# Designing an antibody against the bacterial toxin RelE

The starting design is an antibody Fv, a pair of heavy-chain and light-chain variable domains, with no reliably predicted position on its target, the addiction module toxin RelE. All structures and binding outcomes here come from computer prediction rather than experiment.

Target: MENVYKVELTRKARRNLNKIPQRITDNFWIWVEDVEMSGVRVARKTKSYHDEPLQGKRFGQRSIRLNQSYRAFYREKNNGVVELIEVLEINKHDY

Starting design: VH: QVQLVQSGAEVKKPGASVKVSCKASGYTDEFSMISWVRQAPGQGLEWMGWIFMEFDQTSYNQKLQGRVTMTTDTSTSTAYMELRSLRSDDTAVYYCARGIFFTAAQFPYWGQGTLVTVSS VL: DIVMTQSPDSLAVSLGERATINCKSSQSYSYPRPSRNLITWYQQKPGQPPKLLIYWGSARYSGVPDRFSGSGSGTDFTLTISSLQAEDVAVYYCQSYRVPQQTFGQGTKLEIK

A model of the two together, with the target as the first chain:
């Protein structure tokens, strides 16, 4: 099973990052660094990210925690790329 | 193939500001980090900061004491570095560099350098 | 802050001989396995911008001759030129990064003996 090091962002994810407080995007870039240096399969071993597979409408996606309120949603594409789909504040939008 | 073309040499007096431009041509990736690095005569390389082309995301070298501002103009594929309150020890060649990954500092693309001379 | 210390500050090596340049970081990343190193090596000739030689500690950039190699782990890294050529006269820099910082070593001047 091959590790993936390359990260890409959707247009939605880029828009999200421009609107989110810097302390949250700093945490996002730290995770991206871990992926680019160690690969996503190794980055998942970091417990504080809480990297979890998703179900339902997000089947095939995974999430990481950037803090108590913010999540980044991503998938591994068949071409060997980690695609960042979006970054959301969960409590503000879910409930 | 990416080329970075910087603005021309400048001569400034202490206390003034300078704004150096770095225009990319050829294929560019909108998520690439742009790093600014300077080199005083006969000295090593000093990292000044980085900016992403499409994000208002920056980080600056704290040794510059808040004197630096980096901006971009995506419509012209141009990055800018402004250094304020110039001192004689700011005399250096100023480079922009661009990478191929978001965070990894691997810069195959460098501008030609811009000499900024600060003299009284 | 990460400090990158190169040694020696300068060296002279005969044509065709091996040149070794060392770089030590004040901090190490802890990456379980398999991991790429955070170290990048540049070559700079007078009046020119730096040129990328080695990234991820040991990966050779496109067009870089195979006499250039990078190695090391933890805090200790090495650039090796296995058979020095005249065109290799330059200053060599190591660089580390950890978001949000980037740090260069002070440089090592390489001359023909």
């Amino acid at each position: 099973m091959e590790n993936v090091y390359k990260v890409e962002l959707t247009r939605k994810a880029r828009r999200n990052l421009n609107k989110i407080p810097q302390r949250i995007t700093d945490n996002f870039w730290i995770w991206v660094e871990d992926v680019e240096m160690s690969g996503v399969r190794v980055a998942r071993k970091t417990k504080s990210y809480h990297d979890e597979p998703l179900q339902g409408k997000r089947f095939g996606q995974r999430s990481i925690r950037l803090n108590q309120s913010y999540r980044a949603f991503y998938r591994e594409k068949n071409n060997g790329v980690v695609e960042l789909i979006e970054v959301l504040e969960i409590n503000k939008h879910d409930y | 193939q990416v080329q970075l073309v910087q603005s021309g040499a400048e001569v400034k007096k202490p206390g003034a500001s300078v704004k150096v431009s770095c225009k990319a041509s050829g294929y560019t990736d909108e998520f690439s980090m742009i790093s600014w690095v300077r080199q005083a005569p006969g000295q090593g390389l000093e990292w000044m900061g980085w900016i992403f082309m499409e994000f208002d995301q920056t980080s600056y070298n704290q040794k510059l004491q808040g004197r630096v501002t980096m901006t971009t103009d995506t419509s012209t594929s141009t990055a800018y570095m402004e250094l304020r309150s110039l001192r004689s020890d700011d005399t250096a060649v100023y480079y922009c560099a661009r990478g191929i990954f978001f965070t990894a500092a691997q810069f195959p693309y460098w501008g030609q350098g811009t000499l900024v001379t600060v003299s009284s | 802050d990460i400090v990158m210390t190169q040694s020696p500050d300068s060296l002279a090596v005969s044509l065709g001989e091996r040149a070794t340049i060392n770089c030590k970081s004040s901090q190490s990343y802890s990456y379980p396995r398999p991991s790429r190193n955070l170290i990048t090596w540049y070559q700079q000739k007078p009046g020119q911008p730096p040129k990328l030689l080695i990234y991820w500690g040991s990966a050779r950039y496109s067009g870089v001759p195979d006499r250039f190699s990078g190695s090391g782990s933890g805090t200790d890294f090495t650039l090796t030129i296995s058979s020095l050529q005249a065109e290799d006269v330059a200053v060599y820099y190591c660089q580390s990064y950890r978001v949000p910082q980037q740090t260069f070593g002070q440089g090592t001047k390489l001359e023909i003996k």

Residues are numbered sequentially along each chain, not by an antibody numbering scheme. Each mutant is built on, and compared with, the best design so far.

## Mutant 1

Q: Neither heavy-chain F31 nor light-chain V99 has dependable contacts in the starting model. What follows from heavy-chain F31D with light-chain V99I?

A: The pair is predicted to improve binding and is kept. Heavy-chain D31 forms a salt bridge with target R14, and light-chain I99 packs against target W29 and I30. A charge pair and a hydrophobic contact may together anchor the antibody.

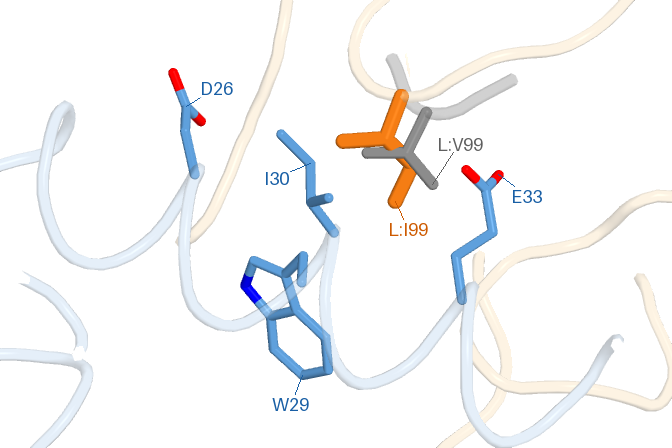
Light-chain V99I near target D26, W29, I30 and E33, with the old side chain gray, the new one orange and target residues blue. Dashes in these pictures mark polar contacts in a single prediction; only those that persist from model to model count as bonds in the text.

## Mutant 2

Q: Heavy-chain F101 rests on target E36, while heavy-chain T103 touches target V32 and E33 and hydrogen-bonds to E36. How does heavy-chain F101Q/T103V fare?

A: It is predicted to improve binding, so both replacements stay. Heavy-chain Q101 adds a hydrogen bond to the backbone of target E36. Heavy-chain V103 gives up the hydroxyl's bond but reaches target W29. Each side chain plausibly suits its surroundings better, though their contributions cannot be separated.

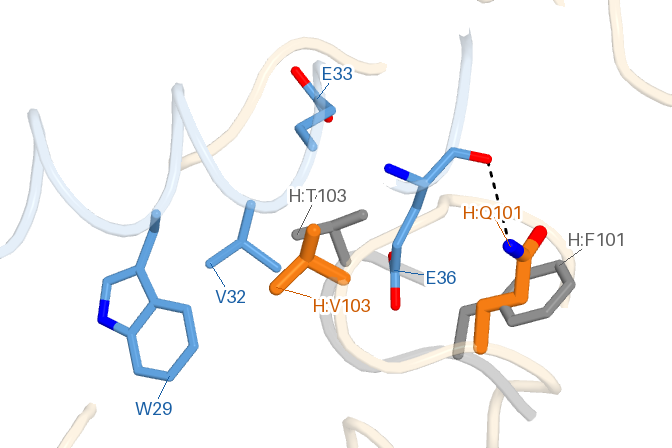
Heavy-chain F101Q/T103V beside target W29, V32, E33 and E36.

## Mutant 3

Q: Light-chain R36 lies against target M37 and hydrogen-bonds to its backbone. What does light-chain R36F do?

A: This replacement is predicted to improve binding and is carried forward. The phenylalanine makes no consistent target contact, but the antibody shifts: light-chain R33 gains a salt bridge to target D34, light-chain P32 meets target I30, and light-chain Y31 moves from target D34 and M37 to S48. The benefit seems to come indirectly, from this rearrangement of CDR-L1.

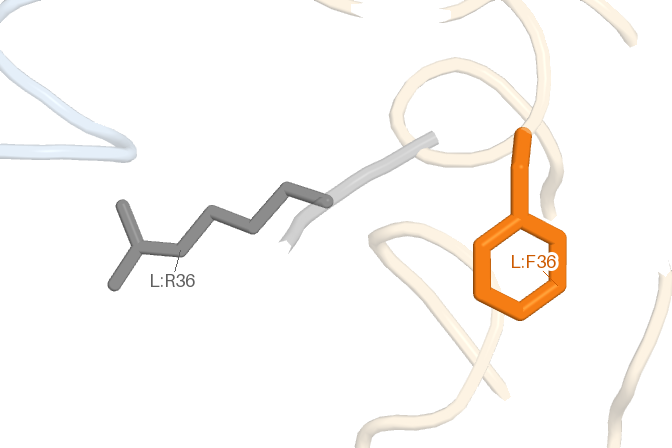
Light-chain R36F, with the old binder overlaid on the new pose and no target residue near enough to draw.

## Mutant 4

Q: Heavy-chain S59 hydrogen-bonds to target Q22, and light-chain Y97 packs against target E33. What happens with heavy-chain S59I and light-chain Y97L?

A: They are predicted to impair binding severely and are dropped. The antibody no longer has a reliable placement. Isoleucine cannot make the serine's hydrogen bond and leucine lacks the tyrosine's broad ring, so either loss could be responsible.

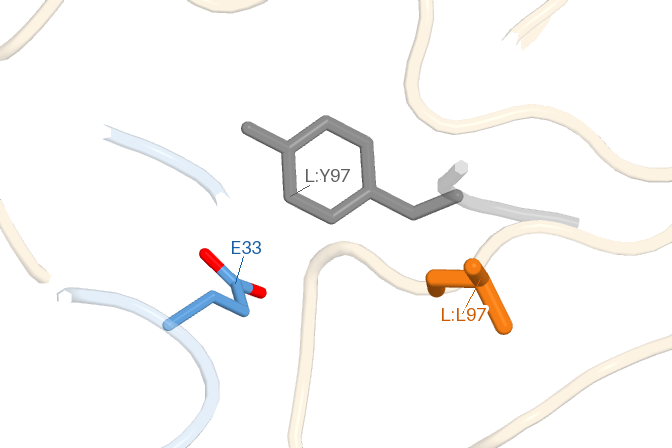
Light-chain Y97L next to target E33.

## Mutant 5

Q: Light-chain P32 sits against target I30 and D34. What is the effect of light-chain P32I?

A: It is predicted to impair binding, and the proline stays. The isoleucine touches target T46 and Y49 instead, while light-chain Y31 loses target S48 and light-chain R33 and N37 lose target M37. Proline's rigid ring probably holds the loop in a shape that serves its neighbors.

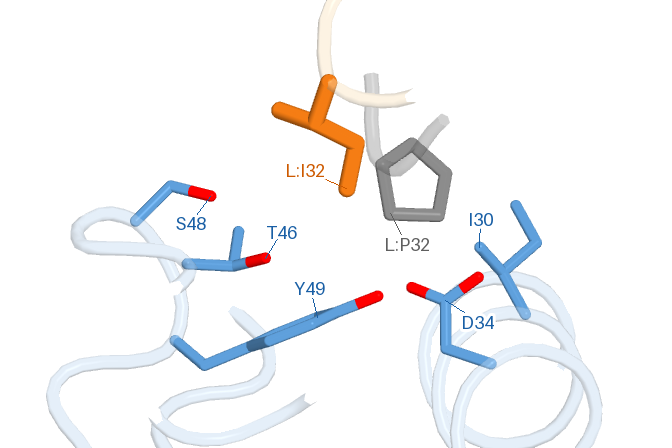
Light-chain P32I among target I30, D34, T46, S48 and Y49.

## Mutant 6

Q: Heavy-chain D56 only grazes target N18, as light-chain R98 does target I30. How do heavy-chain D56E and light-chain R98G affect the design?

A: Together they are predicted to impair binding, and neither is kept. The longer acid gets no better hold on target N18, and the glycine makes no lasting contact. Light-chain F36 reaches target D34 and M37, but light-chain Y31, R33 and N37 lose contacts. Removing the arginine may loosen the neighboring loops.

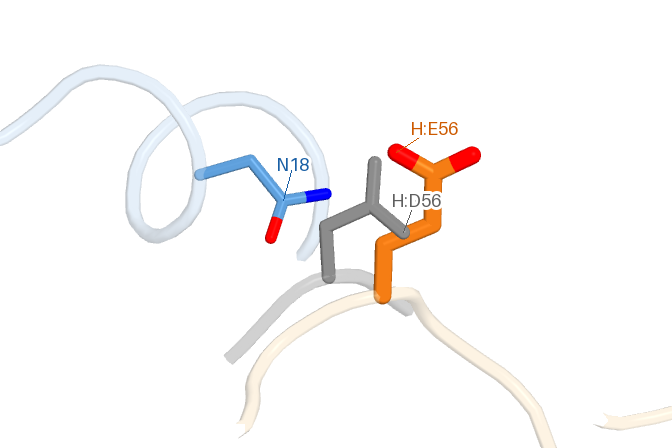
Heavy-chain D56E near target N18.

## Mutant 7

Q: Heavy-chain Q57 hydrogen-bonds to target T25 and the L17 backbone and touches W29. Heavy-chain V103 packs against target W29 and V32, with a backbone bond to E36. What comes of heavy-chain Q57D/V103I?

A: This mutant is predicted to impair binding greatly and is discarded. No dependable pose remains. Aspartate is shorter than glutamine and cannot donate its hydrogen bonds, which makes it a plausible cause, although the isoleucine may also contribute.

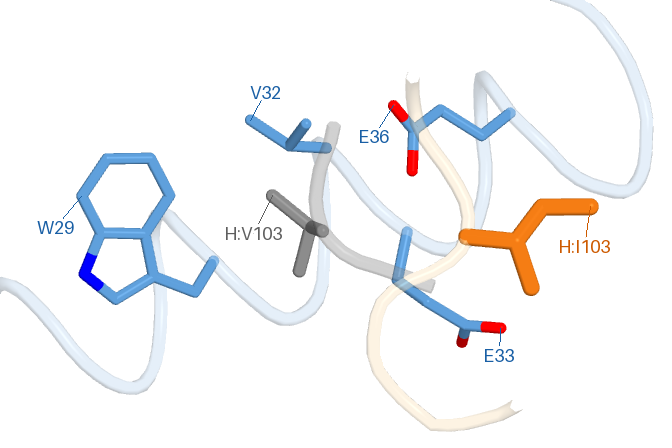
Heavy-chain V103I, overlaid on the earlier design's pose, with target W29, V32, E33 and E36.

## Mutant 8

Q: Heavy-chain V103 still lies on target W29 and V32, and both it and heavy-chain A104 bond to target E36 through their backbones. What about heavy-chain V103K/A104L?

A: The combination is predicted to improve binding and becomes the best design so far. Heavy-chain K103 forms a salt bridge with target E36. Heavy-chain L104 packs against target W29, I30 and E33, with a backbone bond to E33. Heavy-chain Q101 loses its contacts with target E36, but CDR-H3 now appears to match both the acidic and the hydrophobic parts of the helix.

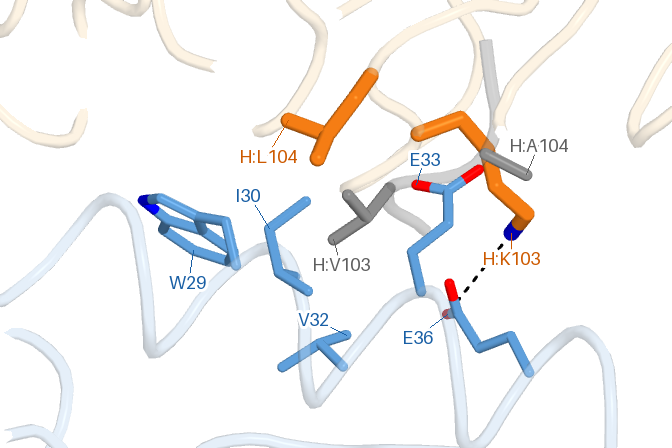
Heavy-chain V103K/A104L against target W29, I30, V32, E33 and E36.

## Mutant 9

Q: Heavy-chain D56 brushes target N18, and light-chain I99 packs against target D26 and I30. What results from heavy-chain D56N with light-chain I99K?

A: These replacements are predicted to improve binding, and both are retained. Heavy-chain N56 settles against target N18 with hydrogen bonds involving each residue's backbone. Light-chain K99 preserves the packing and adds a hydrogen bond to target N27, its charge perhaps suiting nearby D26. The gains apparently outweigh a lost bond between heavy-chain Q57 and target T25.

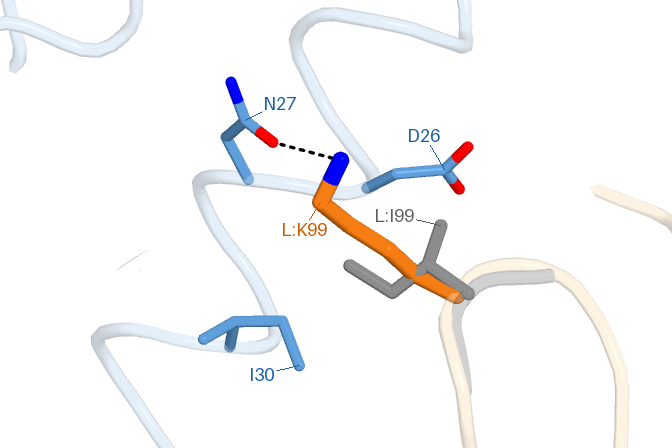
Light-chain I99K beside target D26, N27 and I30.

## Mutant 10

Q: Heavy-chain L104 covers target W29, I30 and E33, while light-chain P100 hardly reaches target D26. How does heavy-chain L104F with light-chain P100V compare?

A: It is predicted to impair binding and is set aside. The phenylalanine keeps the backbone bond to target E33 but packs only against W29. The valine meets target D26 and a few contacts form elsewhere, yet heavy-chain N56 loses its hold on target N18. The flat ring may fit the helix less well than leucine.

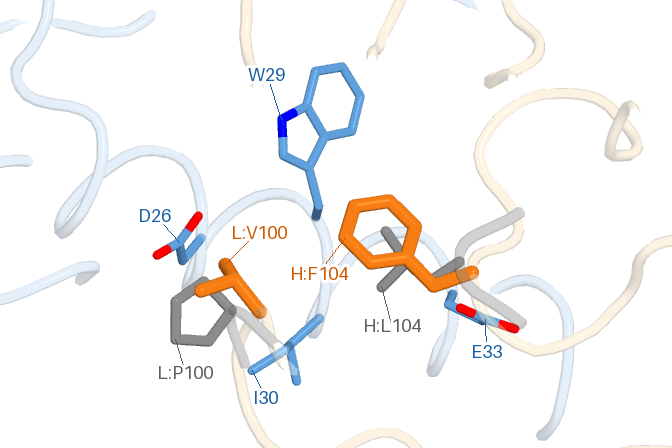
Heavy-chain L104F and light-chain P100V with target D26, W29, I30 and E33.

## Mutant 11

Q: Light-chain P32 now touches target I30 and Y49, and its backbone bonds to S48. Light-chain F36 rests on target I30, D34 and M37. What does light-chain P32N/F36W do?

A: It is predicted to impair binding sharply, so neither replacement stays. The asparagine only skims target S48, the tryptophan misses I30, and light-chain R33 loses a hydrogen bond to target T46. As in mutant 5, losing the proline may unsettle the loop, though the bulkier ring could add to the effect.

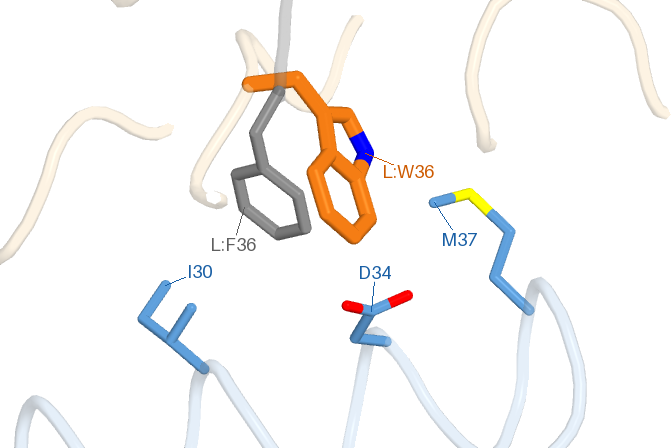
Light-chain F36W near target I30, D34 and M37.

## Mutant 12

Q: Heavy-chain F102 packs against target L9, W29 and V32, and light-chain L38 against target E33. What is expected of heavy-chain F102Y with light-chain L38Y?

A: The pair is predicted to impair binding greatly and is rejected. Heavy-chain Y102 keeps the old contacts and adds target E36, while light-chain Y38 almost loses E33. Heavy-chain N56 and Q57 and light-chain Y97 also shed contacts. A hydroxyl in a hydrophobic patch, or extra bulk in the light chain, might explain the large drop, but the contacts do not settle it.

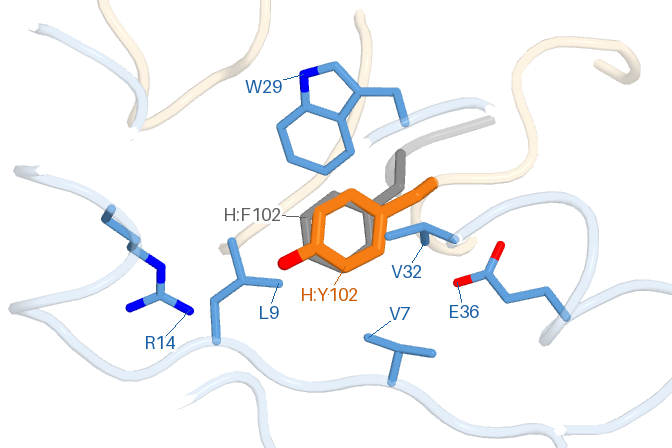
Heavy-chain F102Y among target V7, L9, R14, W29, V32 and E36.

## Mutant 13

Q: Light-chain Y31 touches target N27, I30 and Y49, and light-chain F36 touches target I30, D34 and M37. How does light-chain Y31R/F36G fare?

A: This mutant is predicted to impair binding severely and goes no further. The arginine just grazes target S48, the glycine has no stable contact, and light-chain P32 loses target I30, S48 and Y49. Removing both rings probably strips away much of the loop's packing surface.

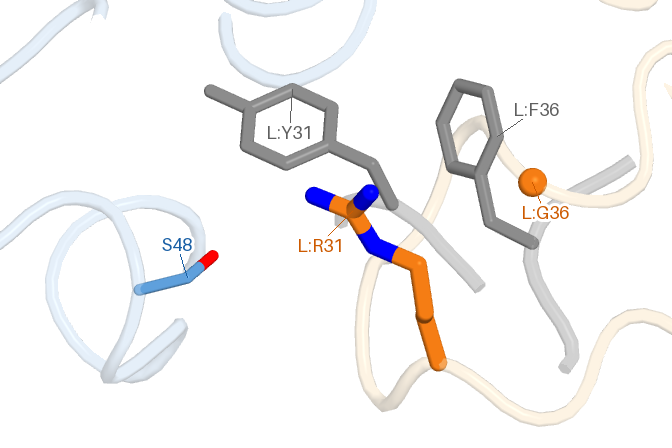
Light-chain Y31R/F36G near target S48, with the old binder overlaid on the new pose.

## Mutant 14

Q: Light-chain F36 lies across target I30, D34 and M37, and light-chain P100 is at the fringe of target D26. What follows from light-chain F36R/P100A?

A: Both are dropped, as they are predicted to impair binding by a wide margin. The antibody shifts, placing the arginine against target Y5 and M37, with a backbone bond to M37, and the alanine in faint contact with E33. Heavy-chain N56 and Q57 lose contacts with target N18 and Q22. This agrees with mutant 3 in disfavoring arginine here, although the proline's removal may matter too.

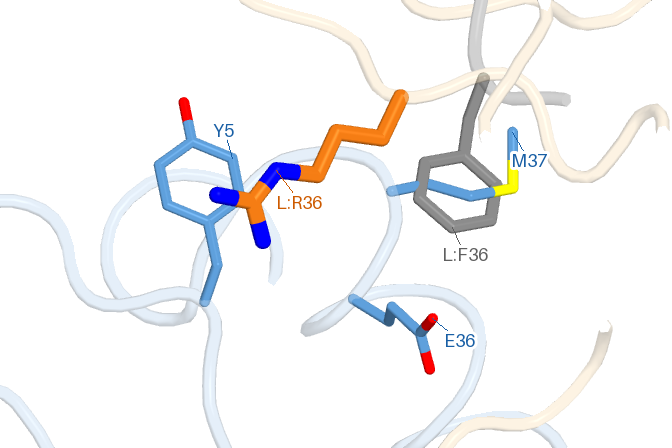
Light-chain F36R with target Y5, E36 and M37, the old binder overlaid on the new pose.

## Mutant 15

Q: Heavy-chain K103 forms a salt bridge with target E36, and light-chain F36 packs against target I30, D34 and M37. What happens with heavy-chain K103Y and light-chain F36Y?

A: They are predicted to impair binding greatly and are not kept. The model finds no reliable placement. Tyrosine cannot supply the lysine's charge, and the light-chain hydroxyl may sit poorly among nonpolar neighbors, but neither effect is isolated.

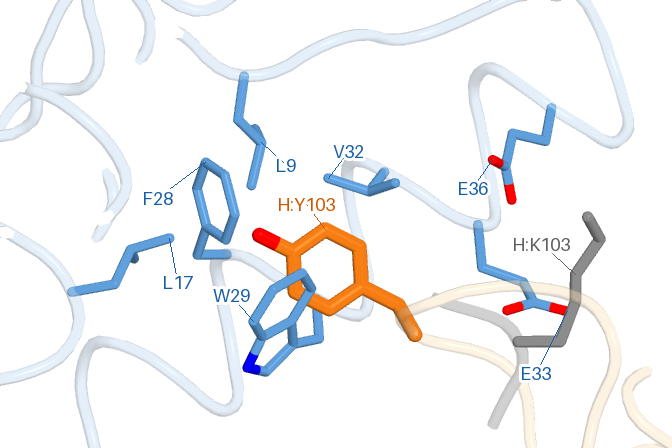
Heavy-chain K103Y, overlaid on the earlier design's pose, with nearby target residues including W29, V32, E33 and E36.

## Mutant 16

Q: Light-chain F36 contacts target I30, D34 and M37. What does light-chain F36L do alone?

A: It is predicted to leave binding about the same, and the phenylalanine stays. Leucine still packs against target D34 and M37, though not I30. Light-chain R33 gains a hydrogen bond to target S38, while light-chain Y31 loses target Y49. A medium-sized hydrophobic side chain seems sufficient, aromatic or not.

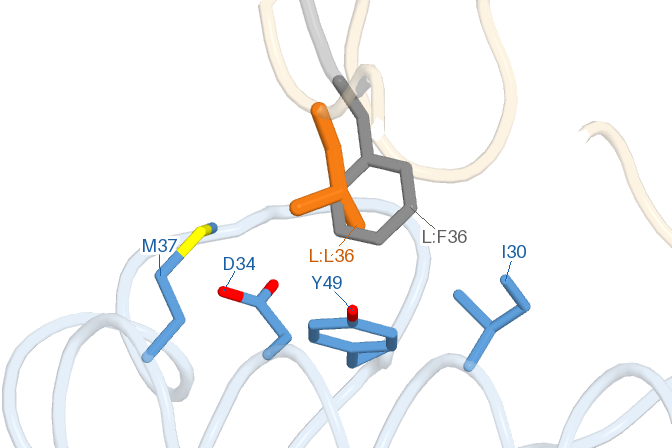
Light-chain F36L beside target I30, D34, M37 and Y49.

## What RelE wants from a binder

The best design overall is mutant 9, carrying heavy-chain F31D/D56N/F101Q/T103K/A104L and light-chain R36F/V99K relative to the start. It is predicted to bind far better than the starting design, with a confidently modelled interface.

Final design: VH: QVQLVQSGAEVKKPGASVKVSCKASGYTDEDSMISWVRQAPGQGLEWMGWIFMEFNQTSYNQKLQGRVTMTTDTSTSTAYMELRSLRSDDTAVYYCARGIQFKLAQFPYWGQGTLVTVSS VL: DIVMTQSPDSLAVSLGERATINCKSSQSYSYPRPSFNLITWYQQKPGQPPKLLIYWGSARYSGVPDRFSGSGSGTDFTLTISSLQAEDVAVYYCQSYRKPQQTFGQGTKLEIK

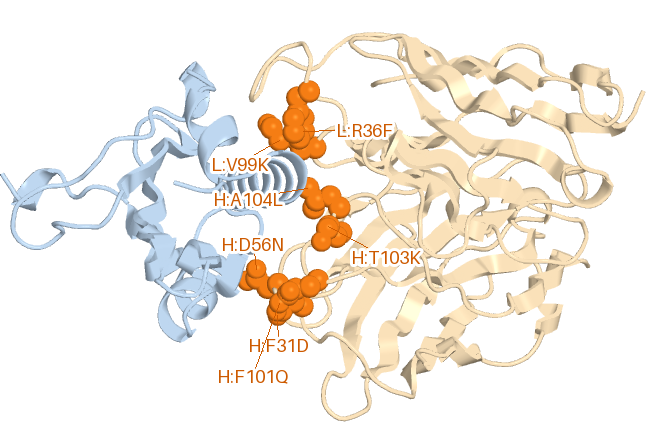
The whole final complex, with the target pale blue, the binder pale orange and side chains that differ from the start as orange spheres.

The predictions favor hydrophobic cover for target W29 and I30 and their neighbors. Heavy-chain F52, F55, F102 and L104 gather around W29, while light-chain Y31, P32, F36 and Y97 meet I30. Proline is favored at light-chain 32, and phenylalanine or leucine at light-chain 36, next to target M37.

Around this core, the models favor complementary charges: heavy-chain D31 for target R14, heavy-chain K103 for target E36, and light-chain R33 for target D34. Neutral amides at heavy-chain 56 and 57 suit the target surface from L17 to W29, and light-chain K99 supplies both packing and a hydrogen bond to target N27.

The predictions argue most directly against isoleucine at light-chain 32 and arginine at light-chain 36. With less certainty, because the replacements came in pairs, they also discourage acids at heavy-chain 56 and 57, removing the rings at light-chain 31 and 97, and introducing tyrosine at heavy-chain 102 or 103 or light-chain 38.